The target was a cupin domain-containing protein from Pseudomonadota, with the sequence: MPLSQDILGTYLHFRDDGRADTVPVTDAFWADLSAGRLPQLDQGRLMTAFTFSEPWATWERHPAGEELVLLLSGAADLVLDLPGGEQVTQLQTPGAYVLVPPNVWHTARTSLPTTLLFLTPGAGTEHRPIHR

The starting design was a 67-residue minibinder: GETEEERARARRMGIIMKALSFLAANADANGDQLLREFGFTPEQLDALIAEMNPDNREIAREVIERQ

Predicted structure:
């Protein structure tokens, strides 16, 4: 019998074969991930969620595919660093989202508690500091 | 170029860096919270930081050094 889960405490891994697994976010998860014991997450997509109340410290990009960034609560500006300049999209209503293209640096800014949901390709995510 | 080991390391670091970036984006986050939230020993955290690109290590240090 499937149970209701909170995405902040249990992620979802969607495999390339169309199946999905729950991924409990425990101390063991982070330890296993850092030790390289979760190679199955290198494929498919991982659905995660994070809460923040200050602007992100990093830009990020995903070479392996598109990333869904969806507002669950709060409000945020999603900023894409495009060749023609920064593009800012305001996420202000629960359910609003941006589908971020591969290899596009992006970050988020907010001034209130905000929760975003992500669906991220498993391979190759990169980060760089905001002020570098 | 890249070996499979290097690609695997890059993949796992992406998820970890996202989590660290979100901890850094919370004004009350600090080094003790980082260890509790992630369940790392100080030795595991040191090893993880050593695998990071130099530019990204600053983000981890900022969170750790907060009081």
């Amino acid at each position: 019998m499937p149970l209701s889960q909170d995405i902040l405490g249990t992620y979802l891994h969607f495999r390339d074969d169309g199946r999905a697994d729950t991924v409990p976010v425990t101390d063991a998860f982070w330890a296993d991930l850092s030790a390289g014991r979760l190679p199955q997450l290198d494929q498919g997509r991982l659905m995660t969620a994070f809460t923040f109340s200050e602007p992100w410290a990093t830009w990020e990009r995903h070479p392996a595919g598109e990333e869904l960034v969806l507002l669950l609560s709060g409000a945020a500006d999603l900023v894409l660093d495009l060749p023609g300049g920064e593009q800012v999209t305001q996420l202000q209503t629960p359910g609003a989202y941006v589908l971020v293209p591969p290899n596009v640096w992006h970050t988020a800014r907010t001034s209130l508690p905000t929760t975003l949901l992500f669906l991220t390709p498993g391979a190759g995510t990169e980060h760089r500091p905001i002020h570098r | 170029g890249e070996t499979e080991e290097e690609r695997a390391r890059a993949r796992r670091m992406g998820i970890i860096m996202k989590a660290l970036s979100f901890l850094a984006a919370n004004a009350d986050a600090n080094g003790d919270q980082l260890l509790r939230e992630f369940g790392f020993t100080p030795e595991q955290l040191d090893a993880l930081i050593a695998e990071m690109n130099p530019d990204n290590r600053e983000i981890a240090r900022e969170v750790i050094e907060r009081q």

The target site combined a helical patch around Trp30 and Leu33, a strand surface bearing Phe50, Phe118, Glu60 and Glu67, and a tail from His127 to Arg132. The binder laid its first helix across the patch and strands, with its fourth helix beside the tail. Nothing was measured in a laboratory: all structures and outcomes were computed. Each replacement was compared with the best design so far, called the reference.

## Trial 1: position 38

Changing phenylalanine 38 to aspartate lowered computed binding. In the binder's second helix, Phe38 had rested against target Trp30. The variant had no reliable pose, so its contacts could not be read, but a small, charged carboxylate is probably a poor partner for an indole ring.

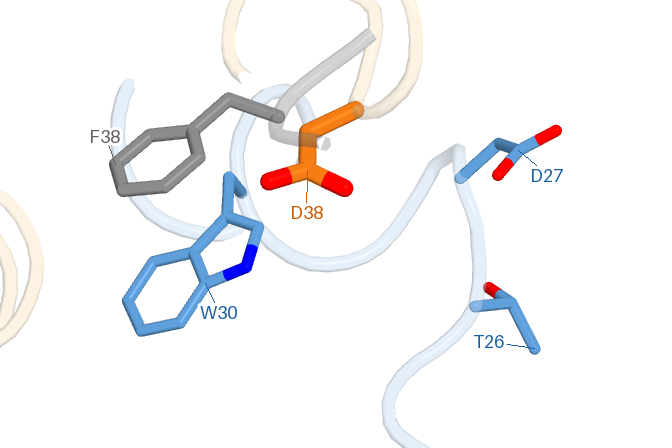
Phenylalanine 38 to aspartate near target Asp27 and Trp30, with the old side chain gray, the new one orange and target residues blue. In every panel, a dashed line is a polar contact in that particular model; only those that persist from model to model count as bonds in the text.

## Trial 2: position 22

With phenylalanine 22 to glutamine, the modelled interface improved greatly. This first-helix residue had lain among target Phe50, Phe52, Trp56 and Phe118, and glutamine kept all but Phe52. Farther along, binder Ala8 met target Asp42, while binder Arg11 traded its salt bridge to Asp42 for hydrogen bonds to the backbone of Leu41 and Gly44. A slimmer, flexible side chain may have let the helix settle better. This design became the reference.

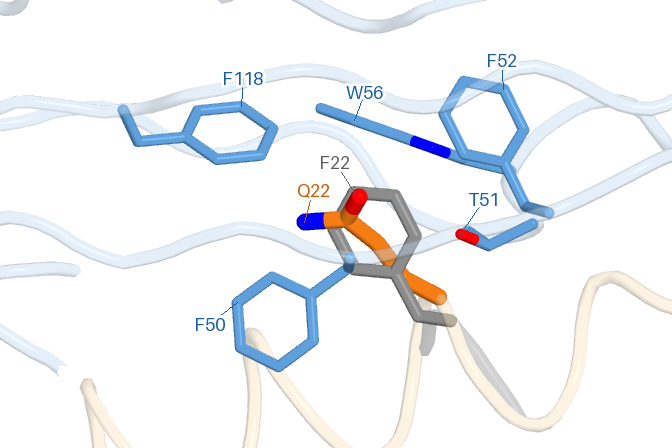
Phenylalanine 22 to glutamine among target Phe50, Phe52, Trp56 and Phe118.

## Trial 3: position 19

Alanine 19 to phenylalanine was predicted to be deleterious. The ring touched the same target residues as the methyl group had, Trp30 and Phe50, but its first-helix neighbours suffered: Ile16 lost target Trp30, and Gln22 lost target Phe118. The extra bulk probably propped the helix away from the surface.

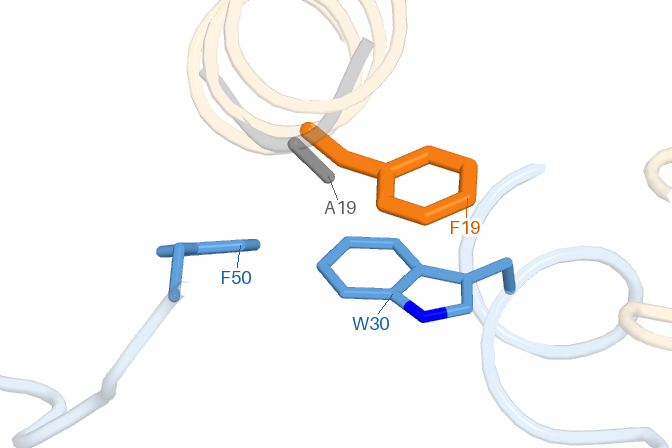
Alanine 19 to phenylalanine beside target Trp30 and Phe50.

## Trial 4: position 40

Computed binding went down with phenylalanine 40 to histidine. From a binder loop, Phe40 had covered target Trp30, Ala31 and Ser34, whereas histidine reached only Ala31. Binder Arg11 also lost its hydrogen bonds to the target backbone. The smaller, more polar ring apparently made a poorer cover for this patch.

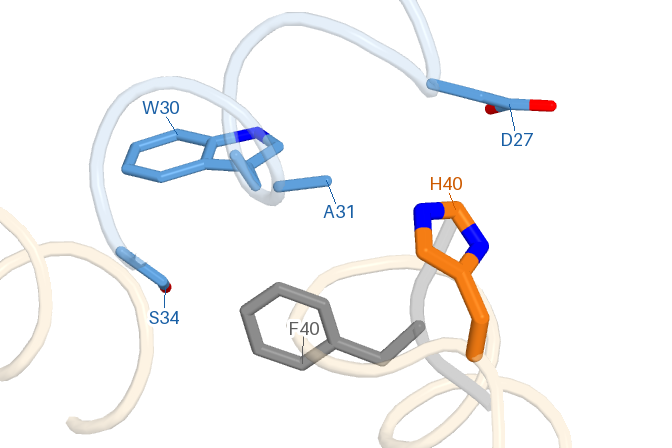
Phenylalanine 40 to histidine near target Trp30, Ala31 and Ser34.

## Trial 5: position 59

The modelled interface deteriorated sharply on changing isoleucine 59 to lysine. Ile59, in the fourth helix, had leaned on target Pro129, and the variant could not be placed with confidence. A branched hydrocarbon suits a proline ring, and bringing a charge there was probably costly.

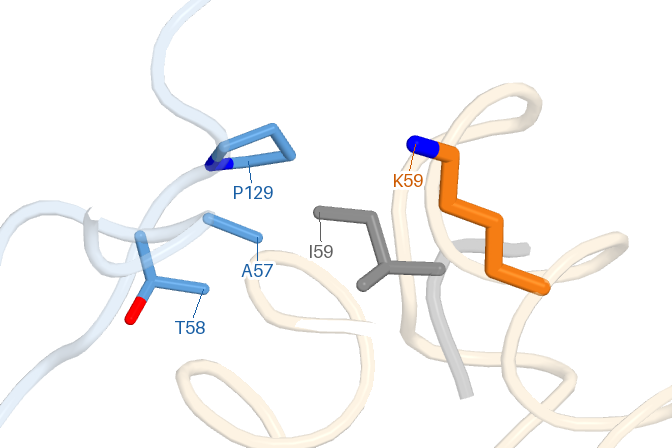
Isoleucine 59 to lysine, laid onto the earlier design's pose, near target Thr58 and Pro129.

## Trial 6: position 58

Glutamate 58 to arginine reduced computed binding. Glu58, also in the fourth helix, had formed a salt bridge with target Arg132, while arginine merely grazed Pro129. Reversing the charge removed that pairing and may have added repulsion from the tail.

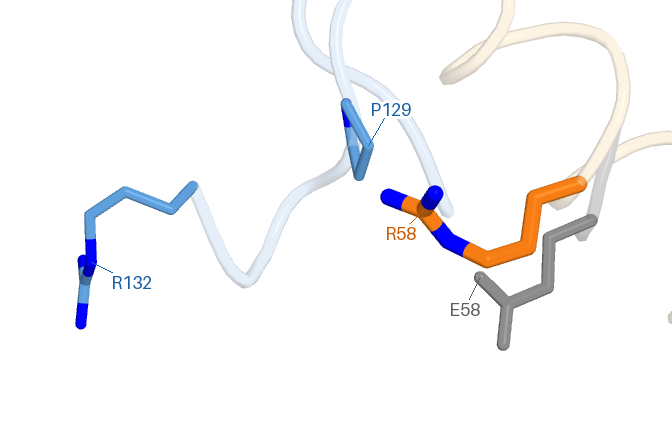
Glutamate 58 to arginine near target Pro129 and Arg132.

## Trial 7: position 18

Lysine 18 to histidine was predicted to be neutral, and the reference stayed. Lys18 had extended from the first helix over target Phe50 and Phe118 to form salt bridges with Glu60 and Glu67, while its backbone hydrogen-bonded to His127. Histidine kept the aromatic contacts, but of the polar ones it had only a hydrogen bond to Glu60. New contacts elsewhere, including binder Ala25 with target Phe52, may have compensated.

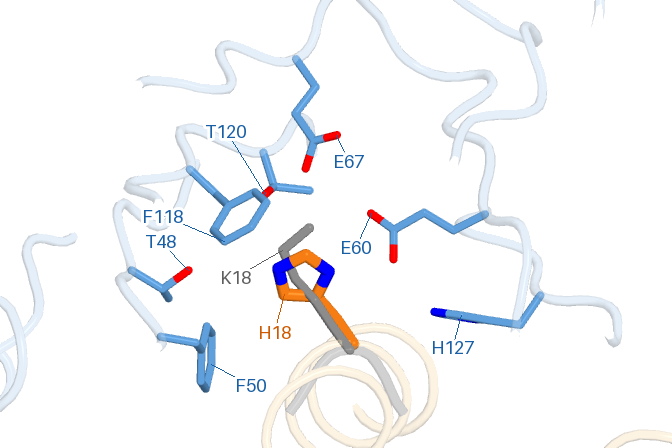
Lysine 18 to histidine among target Phe50, Glu60, Glu67, Phe118 and His127.

## Trial 8: position 18

Lysine 18 to arginine sent computed binding far down. Arginine retained the salt bridges and added hydrogen bonds to target His62 and Thr120, so its own contacts did not explain the loss. However, binder Arg11 lost its bonds to the backbone of target Leu41 and Gly44, and binder Gln22 left Phe118. The long side chain and broad guanidinium may have displaced the helix in a way that lysine and histidine did not.

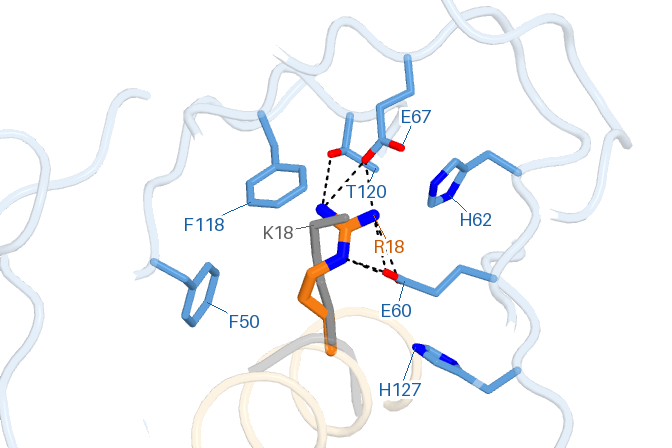
Lysine 18 to arginine among target Glu60, His62, Glu67 and Thr120.

## Trial 9: position 38

Phenylalanine 38 to tyrosine was predicted to be strongly deleterious. The ring still met target Trp30, but binder Gln22 lost target Phe118 and binder Asn56 no longer rested on target His127. The local contact did not account for so large an effect. Together with the aspartate result, it suggested that this position disfavors a polar group.

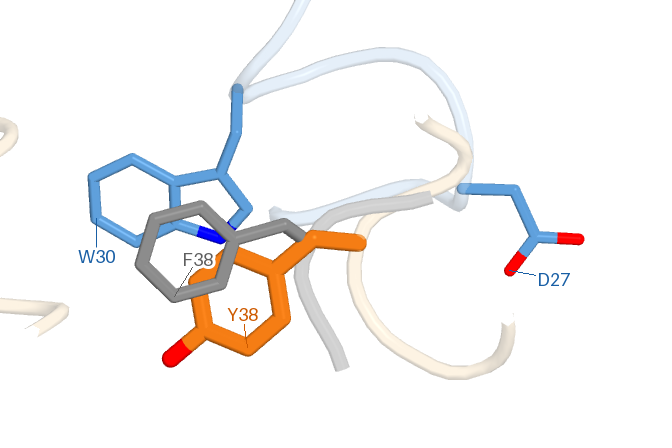
Phenylalanine 38 to tyrosine near target Asp27 and Trp30.

## Trial 10: position 11

Arginine 11 to histidine left computed binding essentially unchanged and was not carried forward. Early in the first helix, Arg11 had hydrogen-bonded to the backbone of target Leu41, Gly44 and Gly122. Histidine bonded to the backbone of Leu41 and Asp42 and stayed against Gln43 and Gly122. Donating hydrogen bonds here seemed to matter more than carrying a full charge.

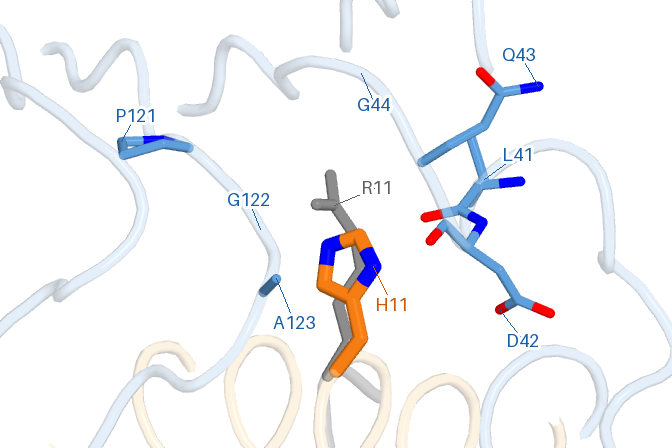
Arginine 11 to histidine beside target Leu41 to Gly44 and Gly122.

## Trial 11: position 11

With arginine 11 to tyrosine, the modelled interface deteriorated. Tyrosine kept only the backbone bond to target Leu41 and lost contact with Gln43, which both arginine and histidine had touched. Binder Asp55 also lost its salt bridge to target Arg132. The large phenol ring was perhaps less able to fit this stretch of backbone.

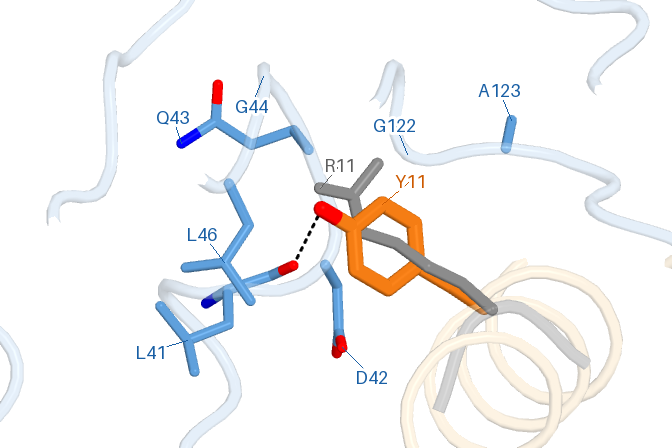
Arginine 11 to tyrosine beside target Leu41, Asp42, Gly122 and Ala123.

## Trial 12: position 26

Computed binding fell steeply with asparagine 26 to alanine. In the loop after the first helix, Asn26 had lain against target Phe52 and hydrogen-bonded to both the backbone and side chain of Ser53. Alanine only brushed these residues. Removing the amide probably released an anchor at this end of the helix.

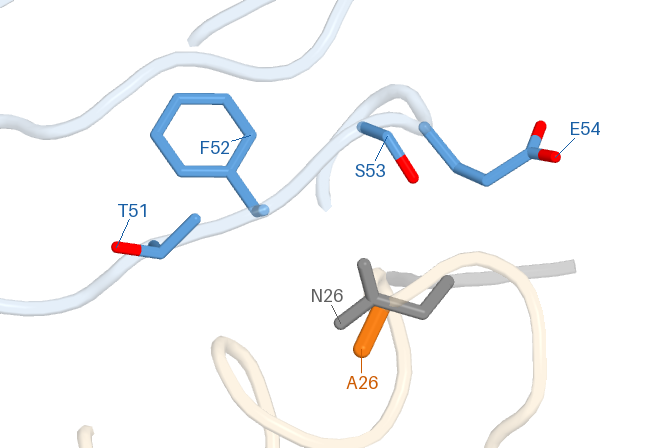
Asparagine 26 to alanine near target Phe52 and Ser53.

## Trial 13: position 17

Methionine 17 to tyrosine was predicted to be highly deleterious. Met17 had reached from the first helix to target His127, and the variant gave no trustworthy pose. A rigid ring may not fit where flexible methionine could bend around the tail.

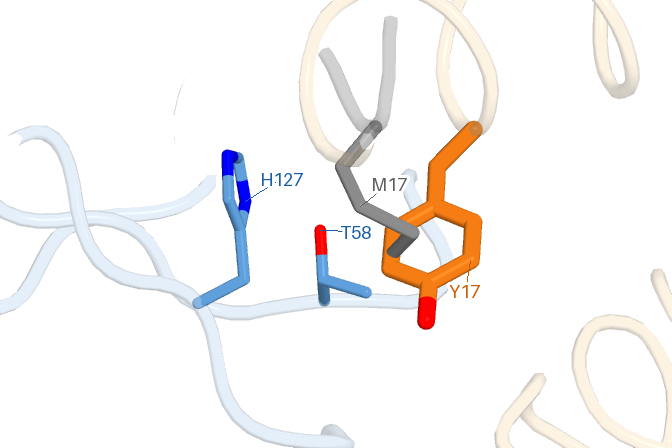
Methionine 17 to tyrosine near target Thr58 and His127.

## Trial 14: position 48

The modelled interface deteriorated severely with leucine 48 to glutamine. Leu48, in the third helix, had made only glancing contact with target Ser34, too little to explain the result. No dependable pose emerged. The leucine may have supported the binder's own hydrophobic core, which an amide would do poorly.

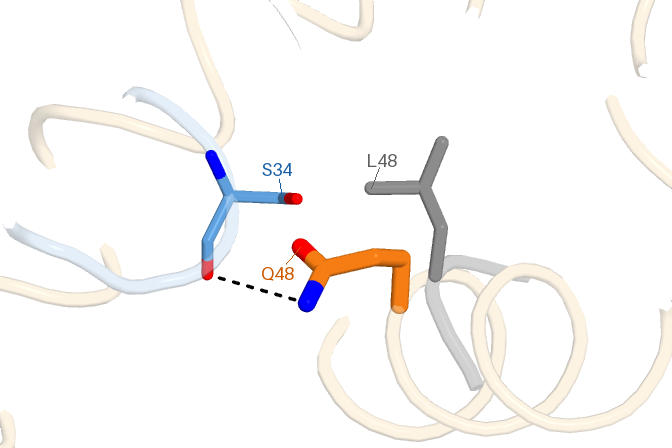
Leucine 48 to glutamine near target Ser34.

## Trial 15: position 22

Glutamine 22 to tyrosine brought computed binding down a long way. Tyrosine kept the contacts with target Phe50, Trp56 and Phe118 and added a hydrogen bond to Glu60. Yet binder Ala8 left target Asp42, and binder Arg11 lost the Gly44 backbone and returned to its salt bridge with Asp42. This partly reversed the shift in trial 2, supporting the inference that an aromatic ring here seats the helix less well.

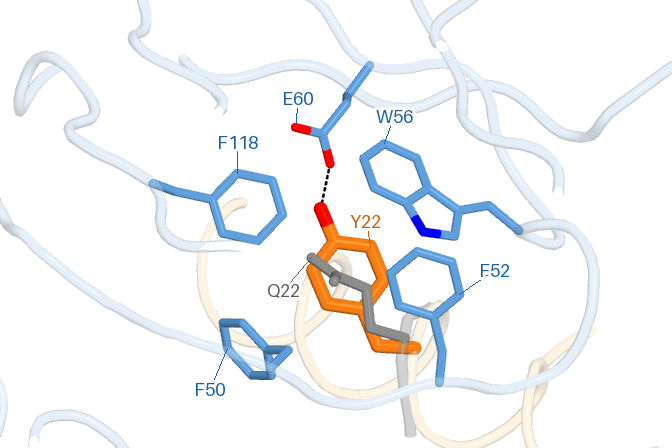
Glutamine 22 to tyrosine among target Phe50, Trp56, Glu60 and Phe118.

## Trial 16: position 56

Asparagine 56 to glutamine was predicted to be beneficial. Asn56, in the fourth helix, had touched target His127 and hydrogen-bonded to its backbone, whereas glutamine made no lasting target contact. Its own contacts therefore did not explain the gain. Nearby, binder Asp55 came against target Arg128 and binder Glu58 against target Pro129, so releasing His127 may have let the tail lie better along the helix. This design became the reference.

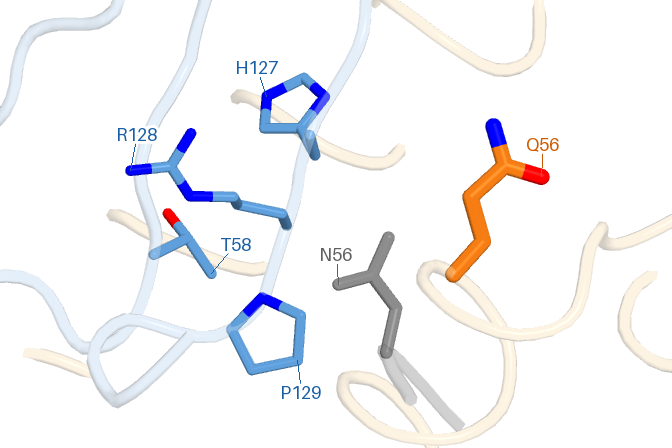
Asparagine 56 to glutamine near target His127, Arg128 and Pro129.

## The final design

The best design carried phenylalanine 22 to glutamine and asparagine 56 to glutamine. Its interface was confidently modelled, and its computed binding was far above that of the start.

Its sequence was: GETEEERARARRMGIIMKALSQLAANADANGDQLLREFGFTPEQLDALIAEMNPDQREIAREVIERQ

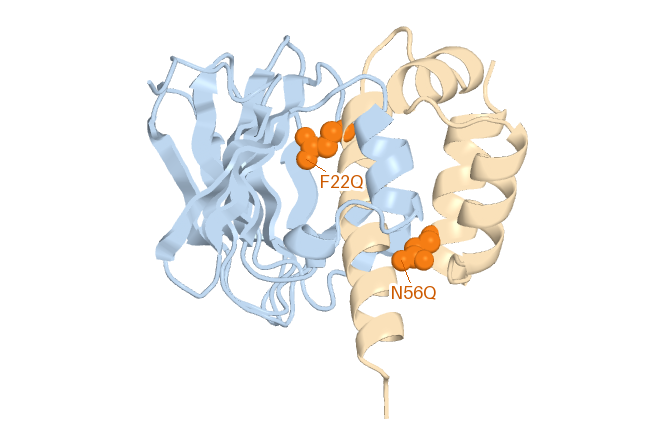
The final complex, with the target pale blue, the binder pale orange and the changed side chains as orange spheres.

## What the predictions favor

Along the binder's first helix, the predictions favor side chains that allow a close fit: arginine or histidine at 11 for the backbone around target Leu41, flexible methionine at 17, lysine or histidine at 18 near target Glu60, small alanine at 19, and glutamine at 22 within the aromatic cluster. Just beyond, they favor the amide of Asn26 against target Ser53.

Around target Trp30, they favor nonpolar phenylalanines at binder positions 38 and 40. The target's tail is best met by an acid at 58 for Arg132, hydrophobic isoleucine at 59 for Pro129, and glutamine rather than asparagine at 56. Binder Leu48 is worth keeping despite its marginal contact.

They argue against polar groups at 38, 40, 48 and 59, positive charge at 58, and extra bulk on the first helix's binding face. Larger side chains there sometimes added hydrogen bonds and still lowered computed binding, so a new contact has to be weighed against what it disturbs elsewhere.